# Mutations in an antibody Fv directed at an AMP-binding enzyme C-terminal domain

A lysine set among the acidic side chains of a helix marked the site on the target, an AMP-binding enzyme C-terminal domain-containing protein. All structures and binding effects described here came from computational prediction, not from experiment.

Target sequence: MIKYKGHGVFPAEVENLIYQHPAVNEVGVVGAPHPSGVGETIRAFISIKPEYKGKITEEEMLDWAKENISPYKYPREIQFIEELPKTLVGKIKRRELKEE

Starting antibody Fv: VH: QVQLVQSGAEVKKPGASVKVSCKASGYTFDNYYSHWVRQAPGQGLEWMGTILVKFGITNYAQKFQGRVSMTRDTSTSTVYMELSSLRYEDTAVYYCARYKRKRIKKGGEYVWSRTEYWGQGTLVTVSS VL: QSVLTQPASVSGSPGQSITISCTGTSSDVVDLDFASWYQQHPGKAPKLMIYEVSNRHSGVSSRFSGSKSGNTASLTISGLQAEDEADYYCFSKGDIGQKVFGGGTKLTVL

The two are predicted to dock like this:
Amino acid sequence: MIKYKGHGVFPAEVENLIYQHPAVNEVGVVGAPHPSGVGETIRAFISIKPEYKGKITEEEMLDWAKENISPYKYPREIQFIEELPKTLVGKIKRRELKEE
Amino acid sequence: QVQLVQSGAEVKKPGASVKVSCKASGYTFDNYYSHWVRQAPGQGLEWMGTILVKFGITNYAQKFQGRVSMTRDTSTSTVYMELSSLRYEDTAVYYCARYKRKRIKKGGEYVWSRTEYWGQGTLVTVSS
Amino acid sequence: QSVLTQPASVSGSPGQSITISCTGTSSDVVDLDFASWYQQHPGKAPKLMIYEVSNRHSGVSSRFSGSKSGNTASLTISGLQAEDEADYYCFSKGDIGQKVFGGGTKLTVL
């Protein structure tokens, strides 16, 4: 659970909402230190489907998220990566994303 | 200068469908959102849905799920709203609006600006 | 029923300031950090005045200002003029990208 501005935010809920964008291949949502130094912010790491590479920017994805996800739940930071780290059973390793 | 021009007024019977067009003229970017908003006579504004024009991604108001379809033709800078199974209470002026946000970095923080344009409205009358 | 509640009408005299309120039912349903205000004259399309609480849209007079406190967004019009007589709608969004208008407020300039 990410604590953002006094709200509990569940990474899986945000990931499920981000998956609604057709360009998203995989997504991992994590908490990150808030720039103010107090609390957390919401960061998303996204791999893009091959047919969308070069056709969508991080800013465009962030704008879509702001439009379609509740203001306290939408990620404030989005980073595209080629491949998300996974466990042996194929689940996203959120801990490794947080250590970035 | 962006101008949004909507198709003309229509009279429809209950049970029919209507498709309203909204064409942008002037310089347009493919990364716009478009709202559709209606207003029944003497009533307030009602949001019907939004389309992200670049990818055709839609989000419909729950009230209209199953009856509304929003599409676009990027080659003509035109968006469409189709409402099916029309009822008398669907009589309204139907507006399109188009907007874009731009993120600007100020003092190490990001702020968002918004530019928005509206069409002139299209009267749809549902009558026997 | 709208989840954004506005008074049905407000009135003021030329030169005065007036405030129109927009109260949400709960922060879980509607997020007033995205509150916007639209002006509509009879027979015309709505015009965006304020977005994201307090940002004036391009070309909007500085007489129009927006604010938020708790679960209430407010539009303040200072130096009231006859042409400000119109309907005013607040607008915001809830979860899953759902958008909503308030019921509207008729402003009369006396």
């Amino acid at each position: 659970m990410i604590k953002y501005k006094g709200h509990g935010v569940f990474p899986a809920e945000v990931e499920n909402l981000i998956y609604q964008h057709p360009a998203v291949n995989e997504v991992g949502v994590v908490g990150a230190p808030h720039p103010s130094g107090v609390g957390e912010t919401i960061r998303a790491f996204i791999s893009i489907k091959p047919e969308y590479k070069g056709k969508i920017t991080e800013e465009e994805m962030l704008d879509w998220a702001k439009e379609n996800i509740s203001p306290y739940k939408y990620p404030r930071e989005i980073q595209f990566i080629e491949e998300l780290p996974k466990t042996l059973v194929g689940k996203i390793k959120r801990r490794e994303l947080k250590e970035e | 200068q962006v101008q949004l021009v909507q198709s003309g007024a229509e009279v429809k019977k209950p049970g029919a469908s209507v498709k309203v067009s909204c064409k942008a003229s002037g310089y347009t970017f493919d990364n716009y959102y478009s709202h559709w908003v209606r207003q029944a006579p003497g009533q307030g504004l009602e949001w019907m849905g939004t389309i992200l024009v670049k990818f055709g991604i839609t989000n419909y108001a729950q009230k209209f799920q199953g009856r509304v379809s929003m599409t676009r033709d990027t080659s003509t800078s035109t968006v469409y709203m189709e409402l099916s199974s029309l009822r008398y209470e669907d009589t309204a002026v139907y507006y399109c609006a188009r907007y874009k946000r731009k993120r600007i970095k100020k003092g190490g923080e990001y702020v968002w600006s918004r530019t928005e344009y509206w069409g002139q409205g299209t009267l749809v009358t549902v009558s026997s | 029923q709208s989840v954004l509640t506005q008074p049905a009408s407000v009135s003021g005299s030329p030169g005065q300031s007036i405030t129109i309120s927009c109260t949400g039912t709960s922060s879980d349903v509607v997020d007033l950090d995205f509150a916007s205000w639209y002006q509509q004259h009879p027979g015309k399309a709505p015009k965006l005045m304020i977005y994201e609480v307090s940002n004036r849209h391009s070309g909007v007079s500085s007489r129009f200002s927006g604010s938020k406190s708790g679960n209430t967004a407010s539009l303040t019009i200072s130096g009231l003029q006859a042409e400000d007589e119109a309907d005013y709608y607040c607008f915001s969004k809830g979860d899953i990208g759902q958008k909503v208008f308030g019921g509207g407020t008729k402003l009369t300039v006396l």

Binder residues are labelled HC (heavy chain) or LC (light chain), and unlabelled residues belong to the target. Numbering is sequential along each chain.

## 1. Proline in place of HC Arg101

Proline in place of HC Arg101 left predicted affinity about level with the starting design. The arginine had formed salt bridges with Asp63 and Glu67, whereas proline only rested against Asp63. New salt bridges, from HC Arg103 to Asp63 and HC Glu109 to Lys5, may have compensated. The mutation was not kept.

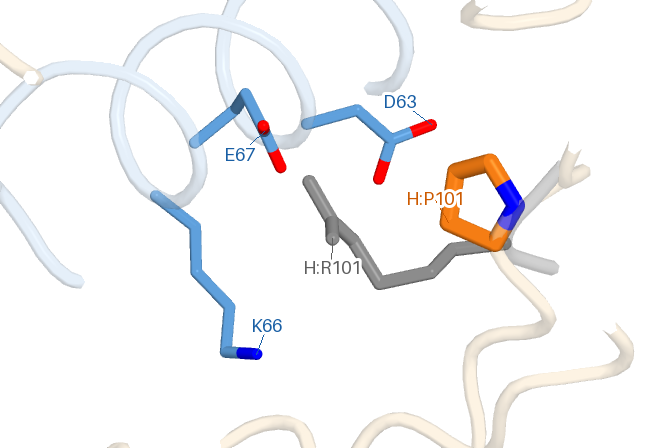
Proline (orange) in place of HC Arg101 (gray), with target Asp63, Lys66 and Glu67 in blue. Each close-up shows one of several predicted models, with close polar atoms joined by dashes; the text counts only contacts that most of the models share.

## 2. Arginine in place of LC Lys99

With arginine in place of LC Lys99, predicted affinity increased. Both residues bonded to the side chain and backbone of Glu67 from CDR-L3. The gain may have come from arginine's broader charged group or from new contacts elsewhere, including a hydrogen bond between HC Asn59 and Asn68. This mutant became the best design so far.

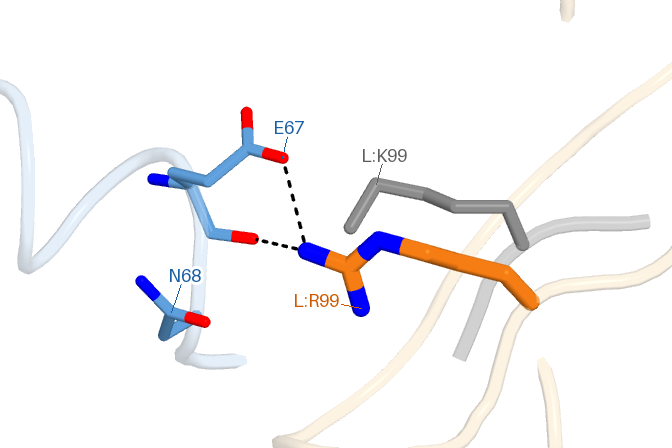
Arginine in place of LC Lys99, with target Glu67 and Asn68.

## 3. Asparagine in place of LC Asp95

Computed binding went down with asparagine in place of LC Asp95. The neutral amide still hydrogen-bonded to Ser70 and avoided repulsion from Glu13, but it gave up a salt bridge with Lys73. In this background, the trade appeared to be a poor one.

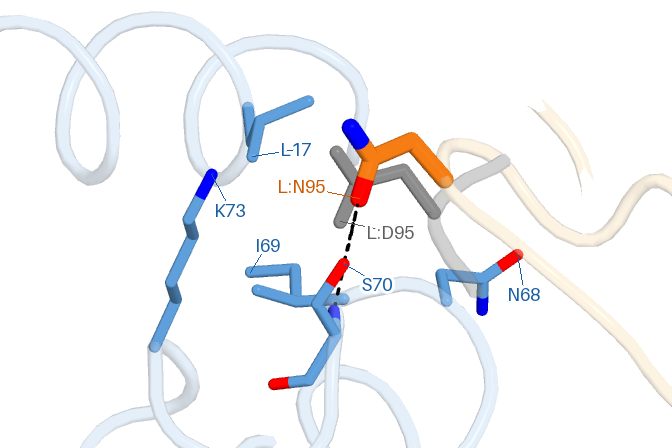
Asparagine in place of LC Asp95, with target Leu17, Ser70 and Lys73.

## 4. Glutamate in place of LC Asp31 and LC Gly94

Glutamate in place of both LC Asp31 and LC Gly94 was computed to be unfavorable. LC Glu31 reached Tyr72 as well as Pro71, while LC Glu94 made no lasting contact where glycine had grazed Asn68 to Ser70. CDR-L3 may have needed glycine's flexibility, but neither mutation was tested alone.

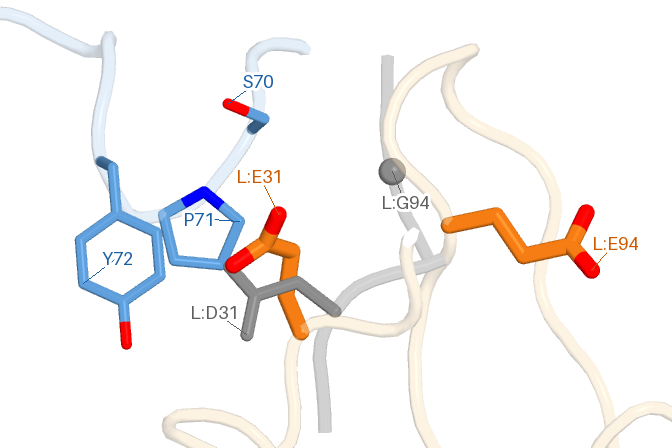
Glutamate in place of LC Asp31 and LC Gly94, with target Ser70, Pro71 and Tyr72.

## 5. Arginine in place of HC Lys54 and LC Lys93

Predicted binding was much weaker with arginine in place of both HC Lys54 and LC Lys93. HC Arg54 retained the bonds to Glu60 and the Lys55 backbone, and LC Arg93 added a hydrogen bond to the Glu67 backbone. Although the bond from HC Asn59 to Asn68 and some light-chain packing disappeared, the contacts did not readily explain so large a drop.

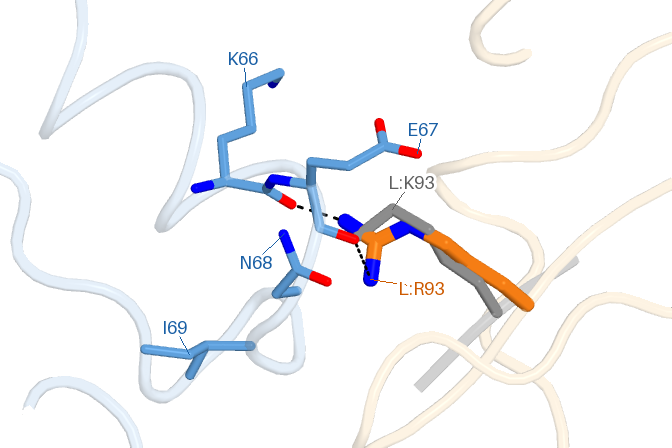
Arginine in place of LC Lys93, with target Lys66, Glu67, Asn68 and Ile69.

## 6. Glutamate in place of LC Phe34, asparagine in place of LC Asp95

Combining glutamate in place of LC Phe34 with asparagine in place of LC Asp95 made predicted binding stronger. In CDR-L1, the phenylalanine had only brushed Pro71, whereas glutamate lay against it and formed a salt bridge with Lys66. LC Asn95 lost steady contact with the target, and CDR-H3 gained bonds to Lys5, Tyr74 and the Arg76 backbone.

Because the asparagine alone had been unfavorable, the glutamate probably drove the gain, giving Lys66 a second acidic partner beside LC Glu52. Both mutations were carried forward.

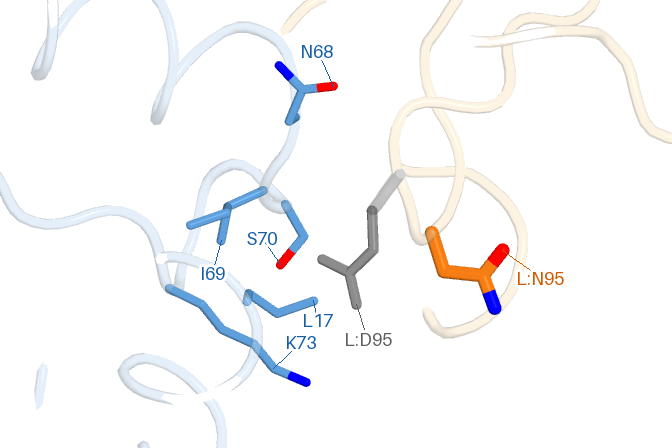
Asparagine in place of LC Asp95, with target Leu17, Ser70 and Lys73.

## 7. Lysine in place of HC Arg103

Lysine in place of HC Arg103 decreased predicted affinity. The CDR-H3 arginine had lain against Glu59 and Leu62, pairing with the former's charge and hydrogen-bonding to the Arg76 backbone. Lysine scarcely reached this patch, suggesting that positive charge alone was insufficient.

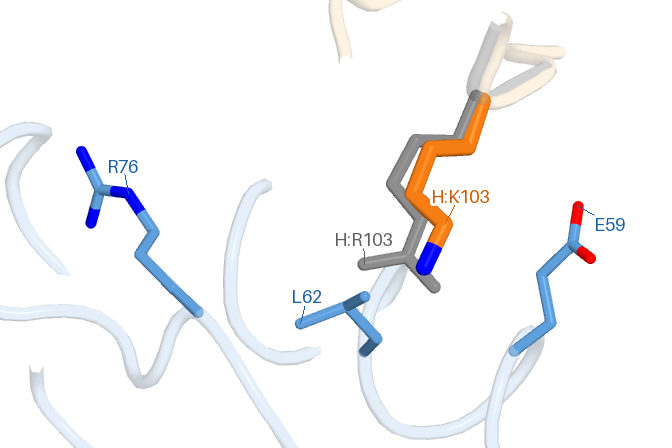
Lysine in place of HC Arg103, with target Glu59, Leu62 and Arg76.

## 8. Tyrosine in place of LC Glu52, asparagine in place of LC Arg99

Computed binding went down sharply with tyrosine in place of LC Glu52 and asparagine in place of LC Arg99. Tyrosine touched Lys66 but could not pair with its charge, and the short asparagine lost hold of Glu67. Removing salt bridges to two adjacent target residues probably caused the drop, though their shares were unresolved.

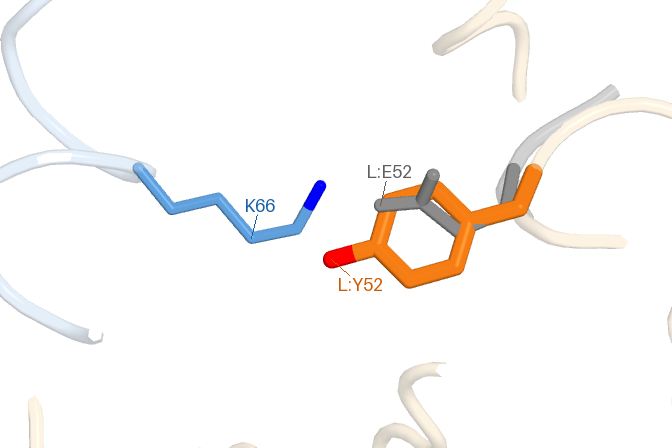
Tyrosine in place of LC Glu52, with target Lys66.

## 9. Alanine in place of HC Tyr33, tyrosine in place of LC Ile96

Alanine in place of HC Tyr33, together with tyrosine in place of LC Ile96, was computed to be highly unfavorable. Alanine lost a hydrogen bond to Asp63 and ring packing against Glu67. LC Tyr96 met Leu17, whereas isoleucine had only skimmed Asn68. CDR-H3 also lost salt bridges to Glu59 and Lys5, and either mutation could have contributed.

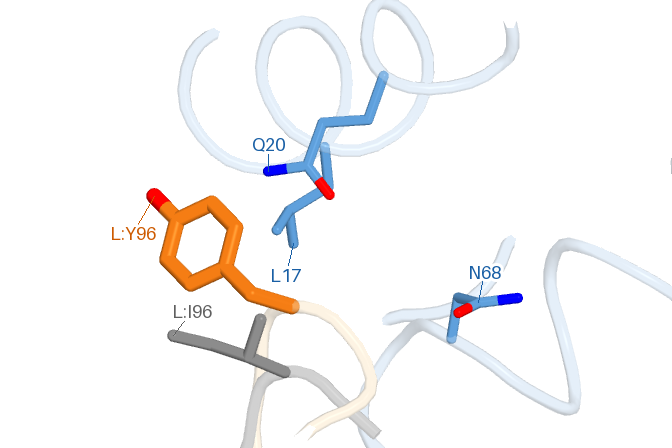
Tyrosine in place of LC Ile96, with target Leu17, Gln20 and Asn68.

## 10. Leucine in place of HC Arg103, aspartate in place of LC Glu34

With leucine in place of HC Arg103 and aspartate in place of LC Glu34, predicted binding was weaker. Of the arginine's contacts, leucine kept only the packing against Glu59. Aspartate stayed beside Pro71 but, being one methylene shorter, apparently could not reach Lys66. Both losses may have mattered.

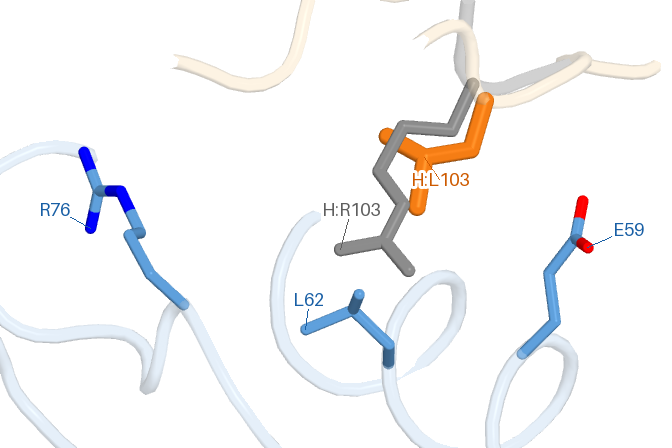
Leucine in place of HC Arg103, with target Glu59, Leu62 and Arg76.

## 11. Serine in place of LC Glu34

Predicted affinity decreased with serine in place of LC Glu34. The small, neutral side chain lost the Lys66 salt bridge and hardly met Pro71, while CDR-H3 lost bonds to Lys5 and Arg76. This single mutation supported the inference that a long acidic side chain suited the position.

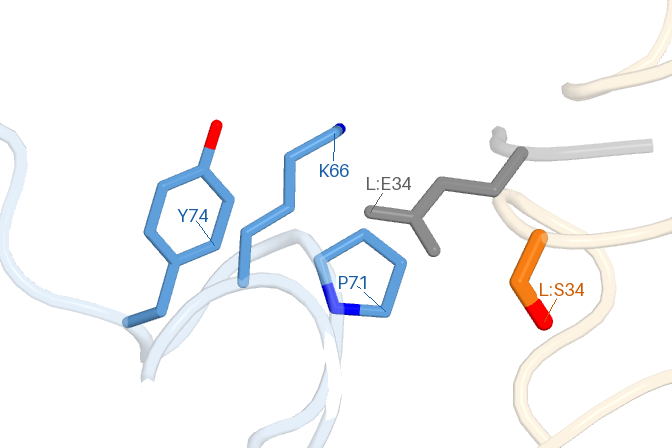
Serine in place of LC Glu34, with target Lys66, Pro71 and Tyr74.

## 12. Glutamate in place of HC Arg101, aspartate in place of LC Glu34

Glutamate in place of HC Arg101 and aspartate in place of LC Glu34 made predicted binding far weaker. HC Glu101 exchanged salt bridges with Asp63 and Glu67 for one with Lys66, and brought negative charge close to Glu67. LC Asp34 again missed Lys66. Since proline had earlier been tolerated at HC 101, repulsion may have mattered more than the loss of arginine, with the aspartate possibly adding to the cost.

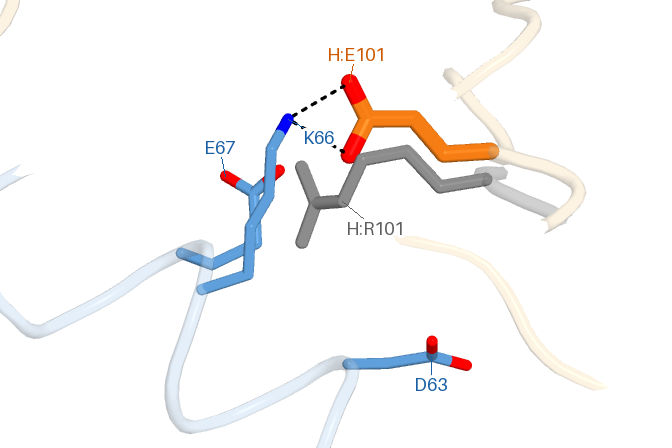
Glutamate in place of HC Arg101, with target Asp63, Lys66 and Glu67.

## 13. Tyrosine in place of HC Arg103

Computed binding went up with tyrosine in place of HC Arg103. The ring preserved packing against Glu59 and Leu62 without the arginine's polar bonds, and HC Glu109 gained contacts with Tyr4 and Lys5. Covering both Glu59 and Leu62, which neither lysine nor leucine had managed, seemed more important than charge. This mutant became the best design so far.

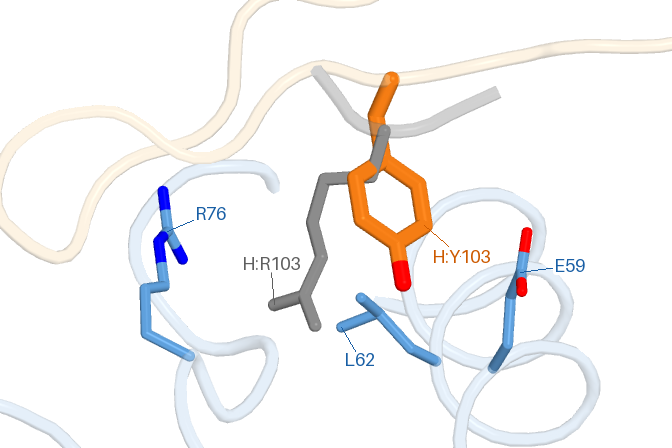
Tyrosine in place of HC Arg103, with target Glu59, Leu62 and Arg76.

## 14. Phenylalanine in place of HC Ile57, serine in place of LC Asp33

Phenylalanine in place of HC Ile57 and serine in place of LC Asp33 left predicted affinity essentially unchanged. The ring added Tyr52 to the existing contacts with His21 and Pro22, and serine touched Pro71 as aspartate had. Neither mutation was kept.

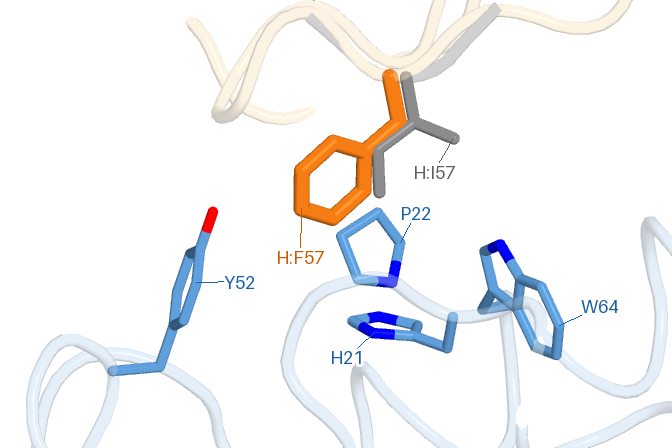
Phenylalanine in place of HC Ile57, with target His21, Pro22, Tyr52 and Trp64.

## 15. Isoleucine in place of HC Trp112, glutamine in place of LC Glu52

With isoleucine in place of HC Trp112 and glutamine in place of LC Glu52, predicted affinity decreased greatly. The mutant could not be placed reliably on the target, so its contacts were unknown. Tryptophan had covered Leu62, Lys66 and Tyr74, and glutamate had paired with Lys66, so the mutations plausibly deprived that lysine of both packing and a charge partner.

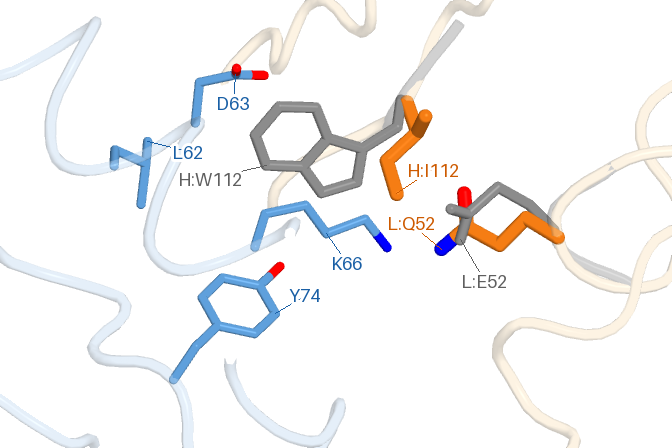
Isoleucine in place of HC Trp112 and glutamine in place of LC Glu52, overlaid on the earlier design's pose, with target Leu62, Asp63, Lys66 and Tyr74.

## The final design and what the predictions favored

Mutant 13 was the best overall, with a confidently modelled interface and much stronger predicted binding than the start. Its mutations were LC Arg99, LC Glu34, LC Asn95 and HC Tyr103.

Final design: VH: QVQLVQSGAEVKKPGASVKVSCKASGYTFDNYYSHWVRQAPGQGLEWMGTILVKFGITNYAQKFQGRVSMTRDTSTSTVYMELSSLRYEDTAVYYCARYKRKYIKKGGEYVWSRTEYWGQGTLVTVSS VL: QSVLTQPASVSGSPGQSITISCTGTSSDVVDLDEASWYQQHPGKAPKLMIYEVSNRHSGVSSRFSGSKSGNTASLTISGLQAEDEADYYCFSKGNIGQRVFGGGTKLTVL

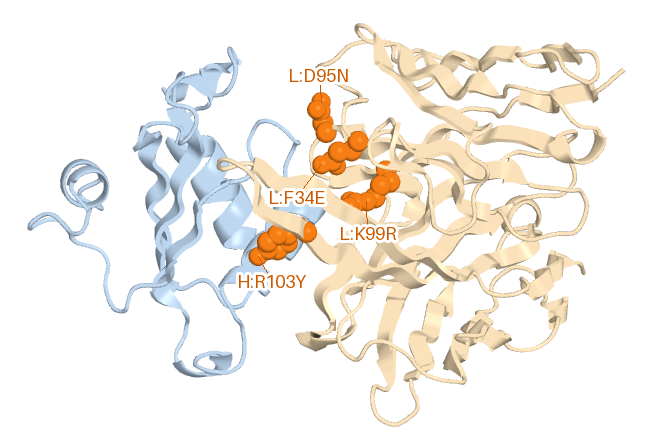
The final complex, with the target in pale blue, the binder in pale orange and the mutated side chains as orange spheres.

The predictions favored matching the adjacent, opposite charges of Lys66 and Glu67. Lys66 took glutamates at LC 34 and LC 52, with HC Trp112 alongside. Glu67 took arginines at LC 99 and HC 101, although the latter was replaceable by proline in the starting design, and tyrosines at HC 33 and HC 99. Further along the helix, a broad, flat side chain at HC 103 suited Glu59 and Leu62, and HC Lys54 paired with Glu60.

The predictions argued against serine at LC 34 and lysine at HC 103. With less certainty, because the mutations came in pairs, they also disfavored shortening LC Glu34, neutralizing LC Glu52 or LC Arg99, placing an acid at HC 101, shrinking HC Tyr33 or HC Trp112, and putting arginine at both HC 54 and LC 93.